# A nanobody on the helical face of a DUF2564 protein

Helical surfaces pose a problem of mixed chemistry: a binder must cover greasy side chains without stranding the polar groups between them. On this DUF2564 family protein from Syntrophomonadaceae, leucines and tyrosines lay among histidines, glutamines and a lysine. All structures and binding effects described here were computed, and none was measured.

Target sequence: MTQLDRSGRFLAQAGQSISEALDCAQSAHQSVMQAQIGLTMQEIEYAQNRVHEALLRIYQAQQFVSPENERLSAQLQIEHDRLLQEYQLFK

Starting nanobody: QVQLQESGGGVVGPGGSLRLACAFSGRGVLVLNVAWFRQTPGEERDFVAAIELIKLDTSYGDFVEGRFTITRDNAKNTVNLQMNFLKPEDTADYYCAASDSGGLEGEYEYWGQGTQVTVSS

Backbone model:
Amino acid sequence: MTQLDRSGRFLAQAGQSISEALDCAQSAHQSVMQAQIGLTMQEIEYAQNRVHEALLRIYQAQQFVSPENERLSAQLQIEHDRLLQEYQLFK
Amino acid sequence: QVQLQESGGGVVGPGGSLRLACAFSGRGVLVLNVAWFRQTPGEERDFVAAIELIKLDTSYGDFVEGRFTITRDNAKNTVNLQMNFLKPEDTADYYCAASDSGGLEGEYEYWGQGTQVTVSS
Repeated sequence: MTQLDRSGRFLAQAGQSISEALDCAQSAHQSVMQAQIGLTMQEIEYAQNRVHEALLRIYQAQQFVSPENERLSAQLQIEHDRLLQEYQLFK
Repeated sequence: QVQLQESGGGVVGPGGSLRLACAFSGRGVLVLNVAWFRQTPGEERDFVAAIELIKLDTSYGDFVEGRFTITRDNAKNTVNLQMNFLKPEDTADYYCAASDSGGLEGEYEYWGQGTQVTVSS
């Protein structure tokens, strides 16, 4: 978490981090779907790496979201839960 | 710089339950692991339980024997330790610790001040 200046900069940085986390999660989901179709070692390893990165970014994004933003908090938690299932899929 | 605050300690009879909470925050630091340790006077700290906060992997000390459960509270930056079937041997000061690196077996850099658990008849 970075120090705030005038209110806008922190919020913009937090929003960008959340958007990047959600994009990373979407990319991970796509790679998992490809690995389930192809079943090659390379596809599975790529998917595992994307899922691990997405989990980290979702956790980071959760640190920026106000608990009062119930909709965004729930969205991030849904993604975290889905990514955990995908992480366990290829163990 | 990580701040840790324990709560939930108290006095309970044998076989009872307590829930400990560790509230954490890190300015400029991403907390990755949280653990509970316990200590009785004159003894070394014993490892109780740990949780990795990204994948939610957990580890427990042997003496726990399935009686304690460590979890992350999603709505709060809090890690909880549910303690069931408490025995007099569980009487100790319980400390929360946090790490910003390594895995569950790594060193813990940040420590709370502790909360007392007393199990007595």

Numbering runs sequentially along each chain, without an antibody scheme. Each step altered the incumbent, the best design so far, and was judged against it.

## Around the target's Tyr59

Leu53Lys replaced a binder CDR2 leucine that rested against the target's Tyr59. Under this swap, predicted affinity moved sharply downward. No reliable pose emerged, perhaps because a charge was costly where hydrocarbon had met the ring.

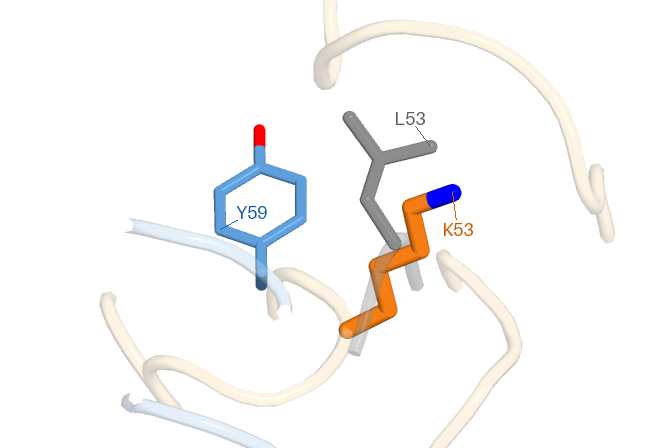
Leu53Lys is shown beside the target's Tyr59, with the old side chain gray, the new one orange and target residues blue. Dashes in these pictures mark polar contacts in a single prediction; the description keeps to bonds found in a majority of the models.

Leu30Val shortened a CDR1 side chain that spanned the target's Tyr59, Gln60 and Gln63. Its predicted affinity class was compromised. The binder could not be placed with confidence; valine may have lacked the necessary reach.

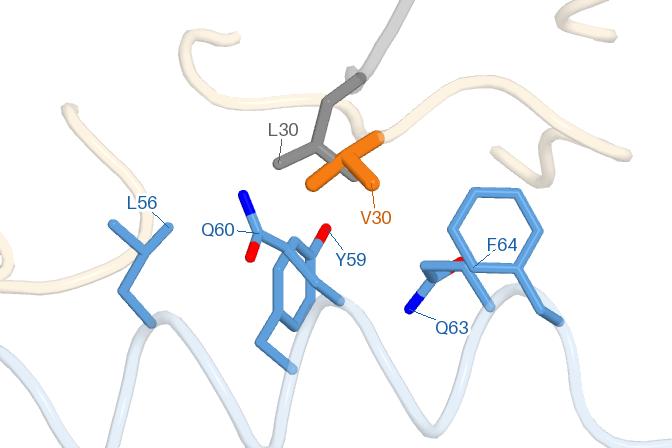
Leu30Val is shown near the target's Tyr59, Gln60 and Gln63.

Leu53Ile put an isomer in place of the leucine touching the target's Tyr59. The short version of the prediction: likely worse binding. The pose became uncertain although size and greasiness were preserved, suggesting that shape mattered here.

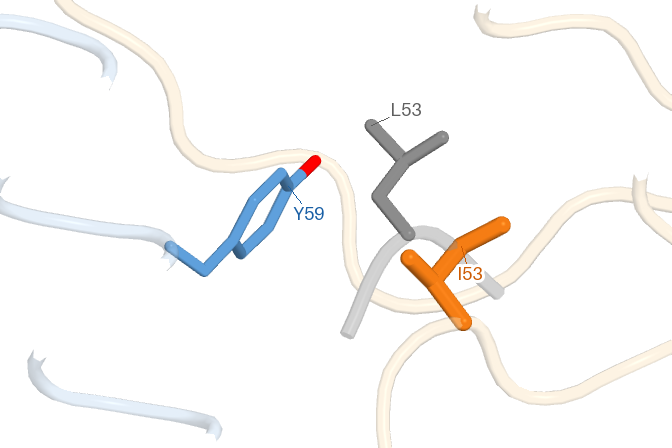
Leu53Ile appears beside the target's Tyr59.

Leu30Asn brought an amide to the position facing the target's Tyr59, Gln60 and Gln63. Modelled affinity moved downward. No dependable pose was found, and any pairing with the glutamines apparently failed to repay the lost nonpolar surface.

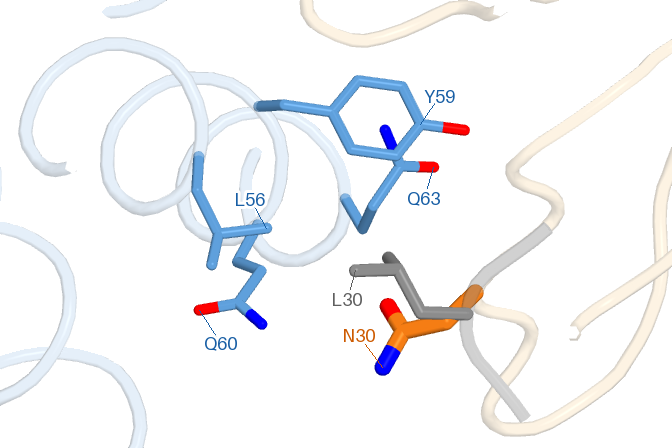
Leu30Asn appears with the target's Leu56, Tyr59, Gln60 and Gln63.

## The CDR2 loop

Ile54Val and Lys55Tyr came together. The binder's Ile54 had lain against the target's Leu55, Leu56 and Tyr59, its backbone hydrogen-bonded to His80, while the binder's Lys55 touched the target's Tyr87. The pair's predicted affinity class was improved, and this design became the incumbent.

Val54 kept the isoleucine's contacts. The new Tyr55 met the target's His52, Leu55 and Tyr87 and hydrogen-bonded to the His52 backbone. The binder's Asp57 gained a hydrogen bond to the target's Tyr87 and a salt bridge to Lys91, while framework Asn77 lost its bond to the target's Gln63. A hydroxyl-tipped ring plausibly suited this mixed patch, but neither swap was tested alone.

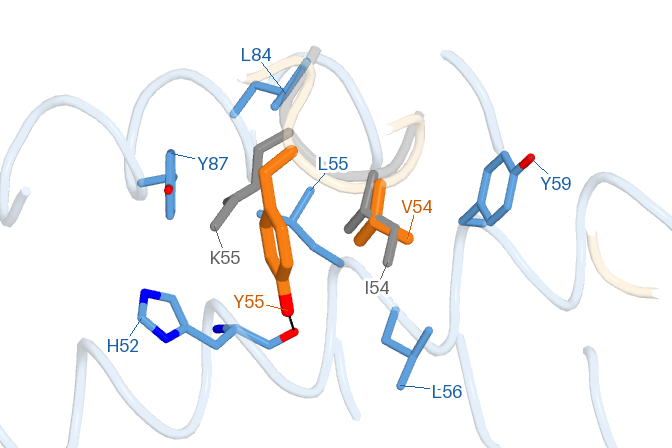
Ile54Val and Lys55Tyr are drawn with the target's His52, Leu55, Leu56, Tyr59 and Tyr87.

Leu53Phe offered the target's Tyr59 an aromatic neighbor in place of leucine. In short, much worse binding was predicted. No credible pose resulted; the rigid ring may have been too bulky.

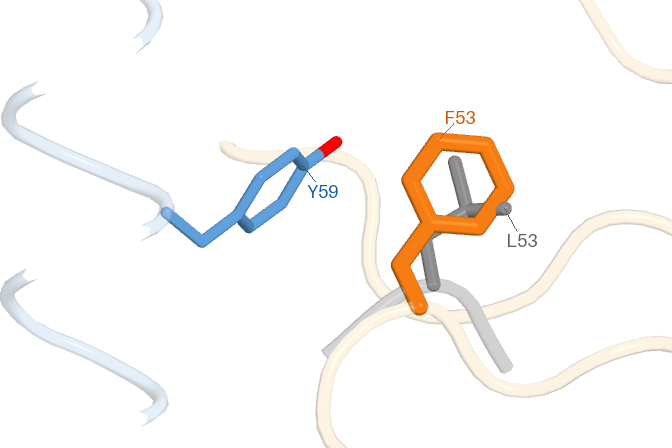
Leu53Phe is drawn next to the target's Tyr59.

Leu53Tyr tried a hydroxyl-bearing ring at the same contact with the target's Tyr59. Computed affinity fell steeply. Placement was again unreliable, so the hydroxyl apparently did not offset the bulk.

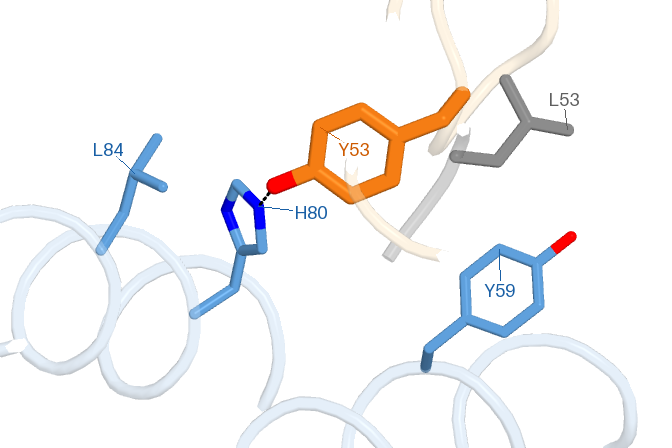
Leu53Tyr is shown with the target's Tyr59, His80 and Leu84.

Leu56Phe enlarged a binder residue that now touched only the target's Leu84. Predicted affinity was compromised. The ring reached the target's His80 as well as Leu84, but the binder's Asp57 lost its hydrogen bond to the target's Tyr87. The added bulk may have disturbed the adjoining loop.

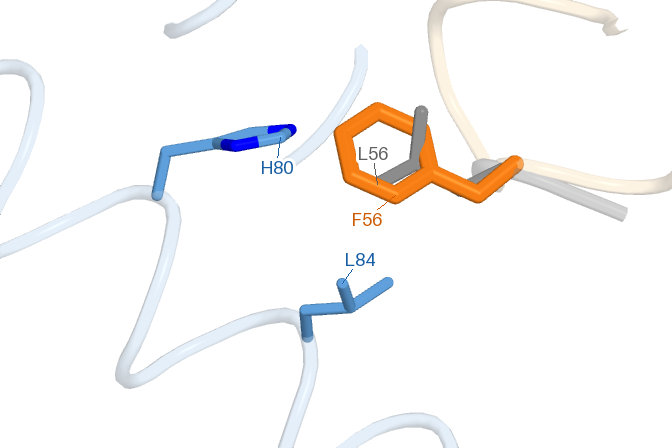
Leu56Phe is shown against the target's His80 and Leu84.

## The flanks of the site

Leu30His exchanged the leucine across the target's Tyr59, Gln60 and Gln63 for a polar ring. The forecast, briefly, was worse binding. Histidine retained only Gln60, its flat shape probably fitting less well than a branched hydrocarbon.

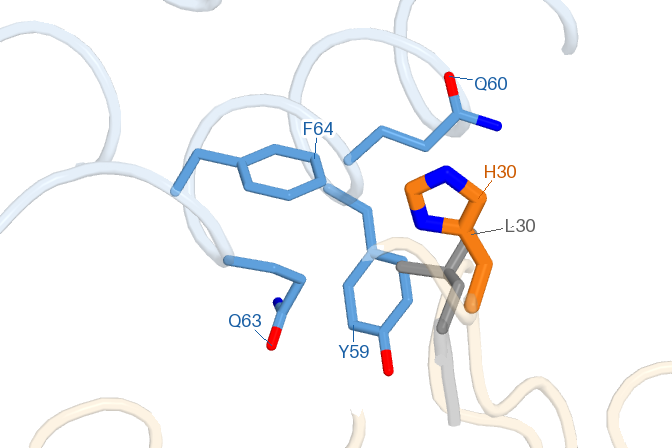
Leu30His appears near the target's Tyr59, Gln60, Gln63 and Phe64.

Asp57Ser removed the binder carboxylate that engaged the target's Tyr87 and Lys91. Under this swap, predicted affinity hardly moved, and the incumbent stayed. Serine made no lasting contact, but the pose shifted: the binder's Tyr55 gained a further hydrogen bond to the target's His52, and the binder's Leu56 reached the target's His80. These gains may have compensated, or the salt bridge may have been worth little.

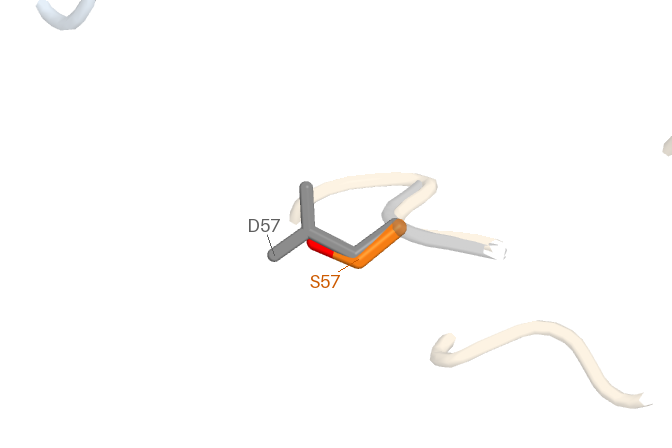
Asp57Ser is shown with the old binder laid onto the new pose and no target residue close enough to draw.

Leu32Asp and Asp57Asn combined a charge at a CDR1 position that grazed the target's Tyr59 with neutralization of the partner of the target's Tyr87 and Lys91. Expected affinity was severely compromised. No trustworthy pose remained. Since serine had been tolerated at position 57, Asp32 was the likelier cause, though it was never isolated.

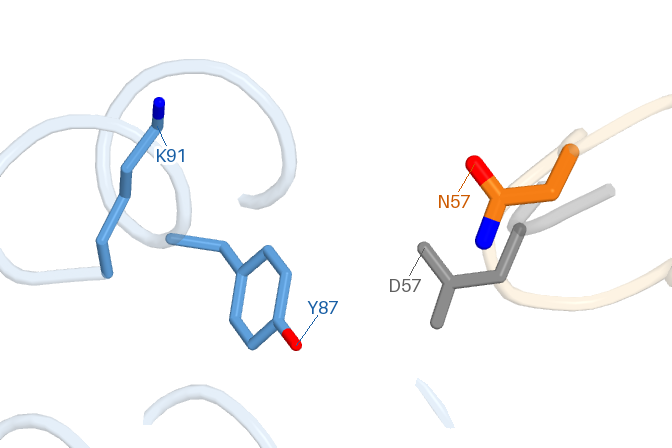
Asp57Asn is drawn with the target's Tyr87 and Lys91.

Leu30Asn and Tyr55Asp changed both the binder's contact with the target's Tyr59, Gln60 and Gln63 and its ring against His52, Leu55 and Tyr87. The short version: far worse predicted binding. The model settled on no convincing pose. Asn30 had already been unfavorable in the starting design, and losing the ring probably added to the damage.

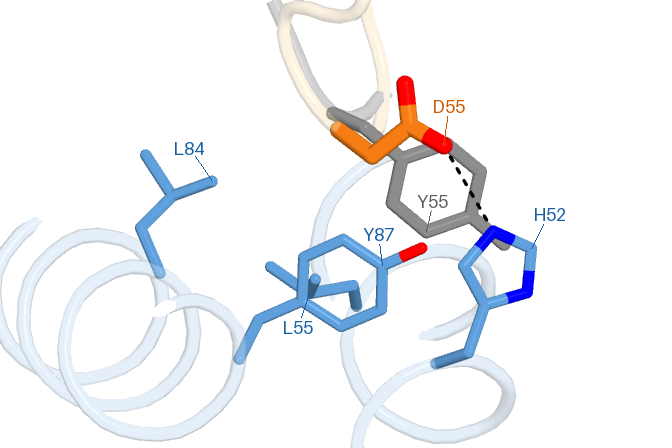
Tyr55Asp is drawn among the target's His52, Leu55, Leu84 and Tyr87.

Leu30Met and Tyr55Arg placed long, flexible chains at those same two contacts. Modelled affinity declined. Met30 kept the target's Tyr59 and Gln60 but missed Gln63; Arg55 kept the target's His52 and Tyr87 but lost Leu55 and the hydrogen bond. Either loss could have been responsible.

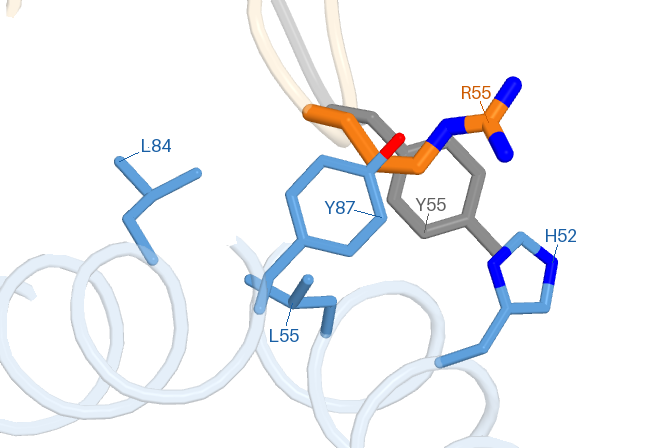
Tyr55Arg appears among the target's His52, Leu55, Leu84 and Tyr87.

## The target's Tyr59 and Gln60

Leu53Glu substituted an acid for the leucine against the target's Tyr59. Its predicted affinity class was heavily compromised. The pose was unresolved, as with lysine, suggesting that this spot accommodated neither sign of charge.

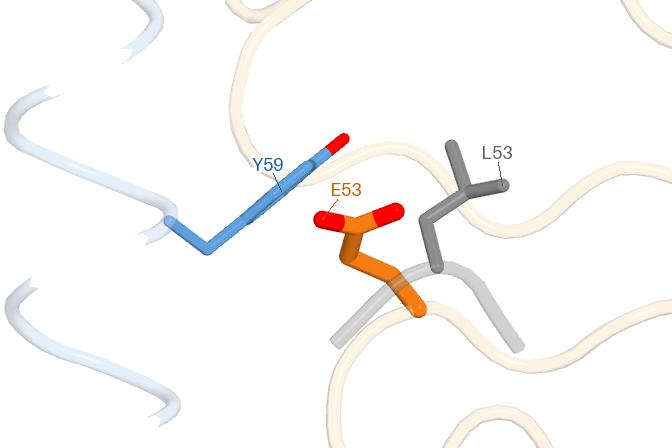
Leu53Glu is shown beside the target's Tyr59, with the variant laid onto the earlier design's pose.

Leu32Tyr enlarged the CDR1 residue that only brushed the target's Tyr59. The prediction, in brief, was better binding, and the variant became the incumbent. Tyr32 lay against the target's Tyr59 and hydrogen-bonded to Gln60, apparently putting both ring and hydroxyl to use. The binder's Leu30, however, lost touch with Tyr59.

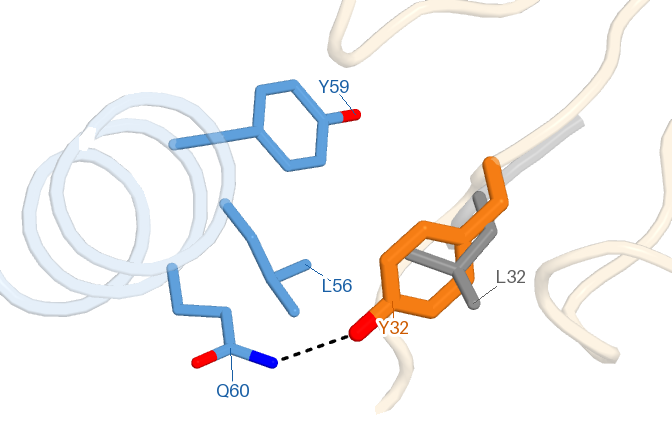
Leu32Tyr is shown with the target's Leu56, Tyr59 and Gln60.

Leu30Ile moved the branch point of a side chain now touching only the target's Gln60 and Gln63. Predicted affinity moved upward, and this design took over as incumbent. Ile30 kept both glutamines and regained Tyr59. It retained the bulk that valine lacked, in a shape that may have fitted better alongside the binder's Tyr32.

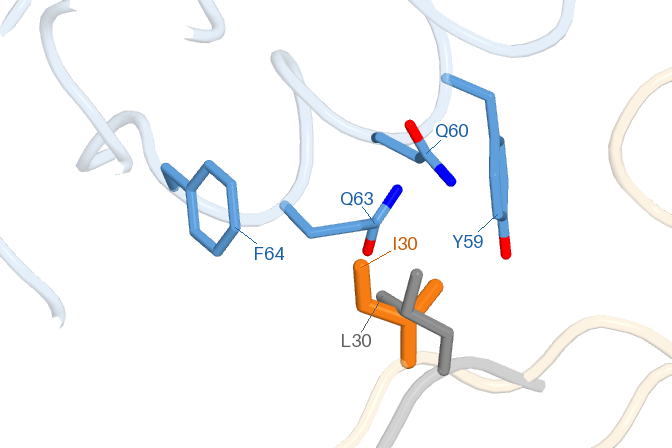
Leu30Ile is drawn with the target's Tyr59, Gln60, Gln63 and Phe64.

## Beside the target's His52

Tyr55His shrank the binder ring that contacted the target's His52, Leu55 and Tyr87 and by now hydrogen-bonded to both backbone and side chain of His52. Computed affinity was compromised. Histidine kept the target's His52 and Tyr87, including the side-chain bond, but lost Leu55 and the backbone bond. Framework Asn74 gained a hydrogen bond to the target's Gln77, which apparently did not make up for the shorter reach.

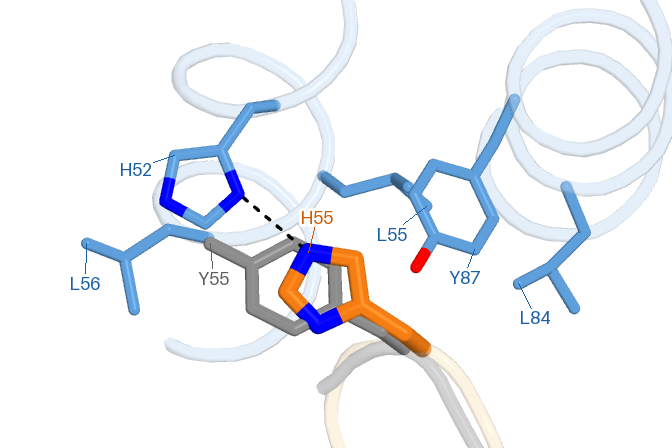
Tyr55His is drawn near the target's His52, Leu55 and Tyr87.

## What the site asked of a binder

The best design carried Leu30Ile, Leu32Tyr, Ile54Val and Lys55Tyr. It was predicted to bind far better than the start, with moderate confidence in its interface.

Final nanobody: QVQLQESGGGVVGPGGSLRLACAFSGRGVIVYNVAWFRQTPGEERDFVAAIELVYLDTSYGDFVEGRFTITRDNAKNTVNLQMNFLKPEDTADYYCAASDSGGLEGEYEYWGQGTQVTVSS

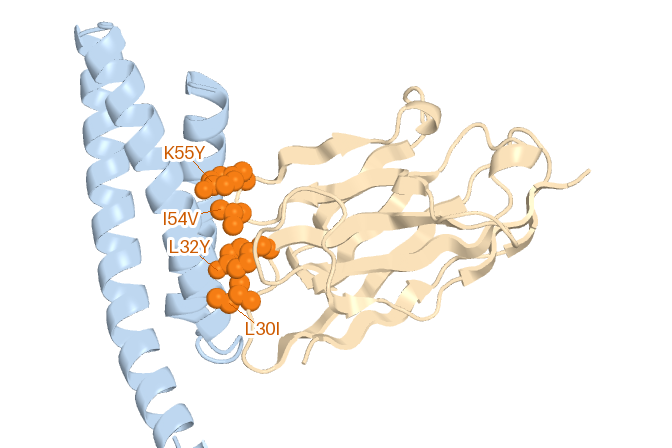
The whole final complex is shown with the target pale blue, the binder pale orange and side chains that differ from the start as orange spheres.

The predictions favored surrounding the target's Tyr59 with closely fitted side chains: isoleucine at binder position 30, leucine at 53, a branched aliphatic residue at 54, and tyrosine at 32, which also reached the target's Gln60. The backbones of binder residues 31 and 54 added hydrogen bonds to the target's Tyr59 and His80, respectively. Tyrosine was preferred at binder position 55, spanning the target's His52, Leu55 and Tyr87, and leucine at 56, against the target's Leu84. The salt bridge from the binder's Asp57 appeared dispensable.

They disfavored every replacement tried for the binder's Leu53, smaller or polar residues at 30, phenylalanine at 56 and histidine at 55. Charges introduced at 32 or 55 also fared poorly, although only in paired swaps.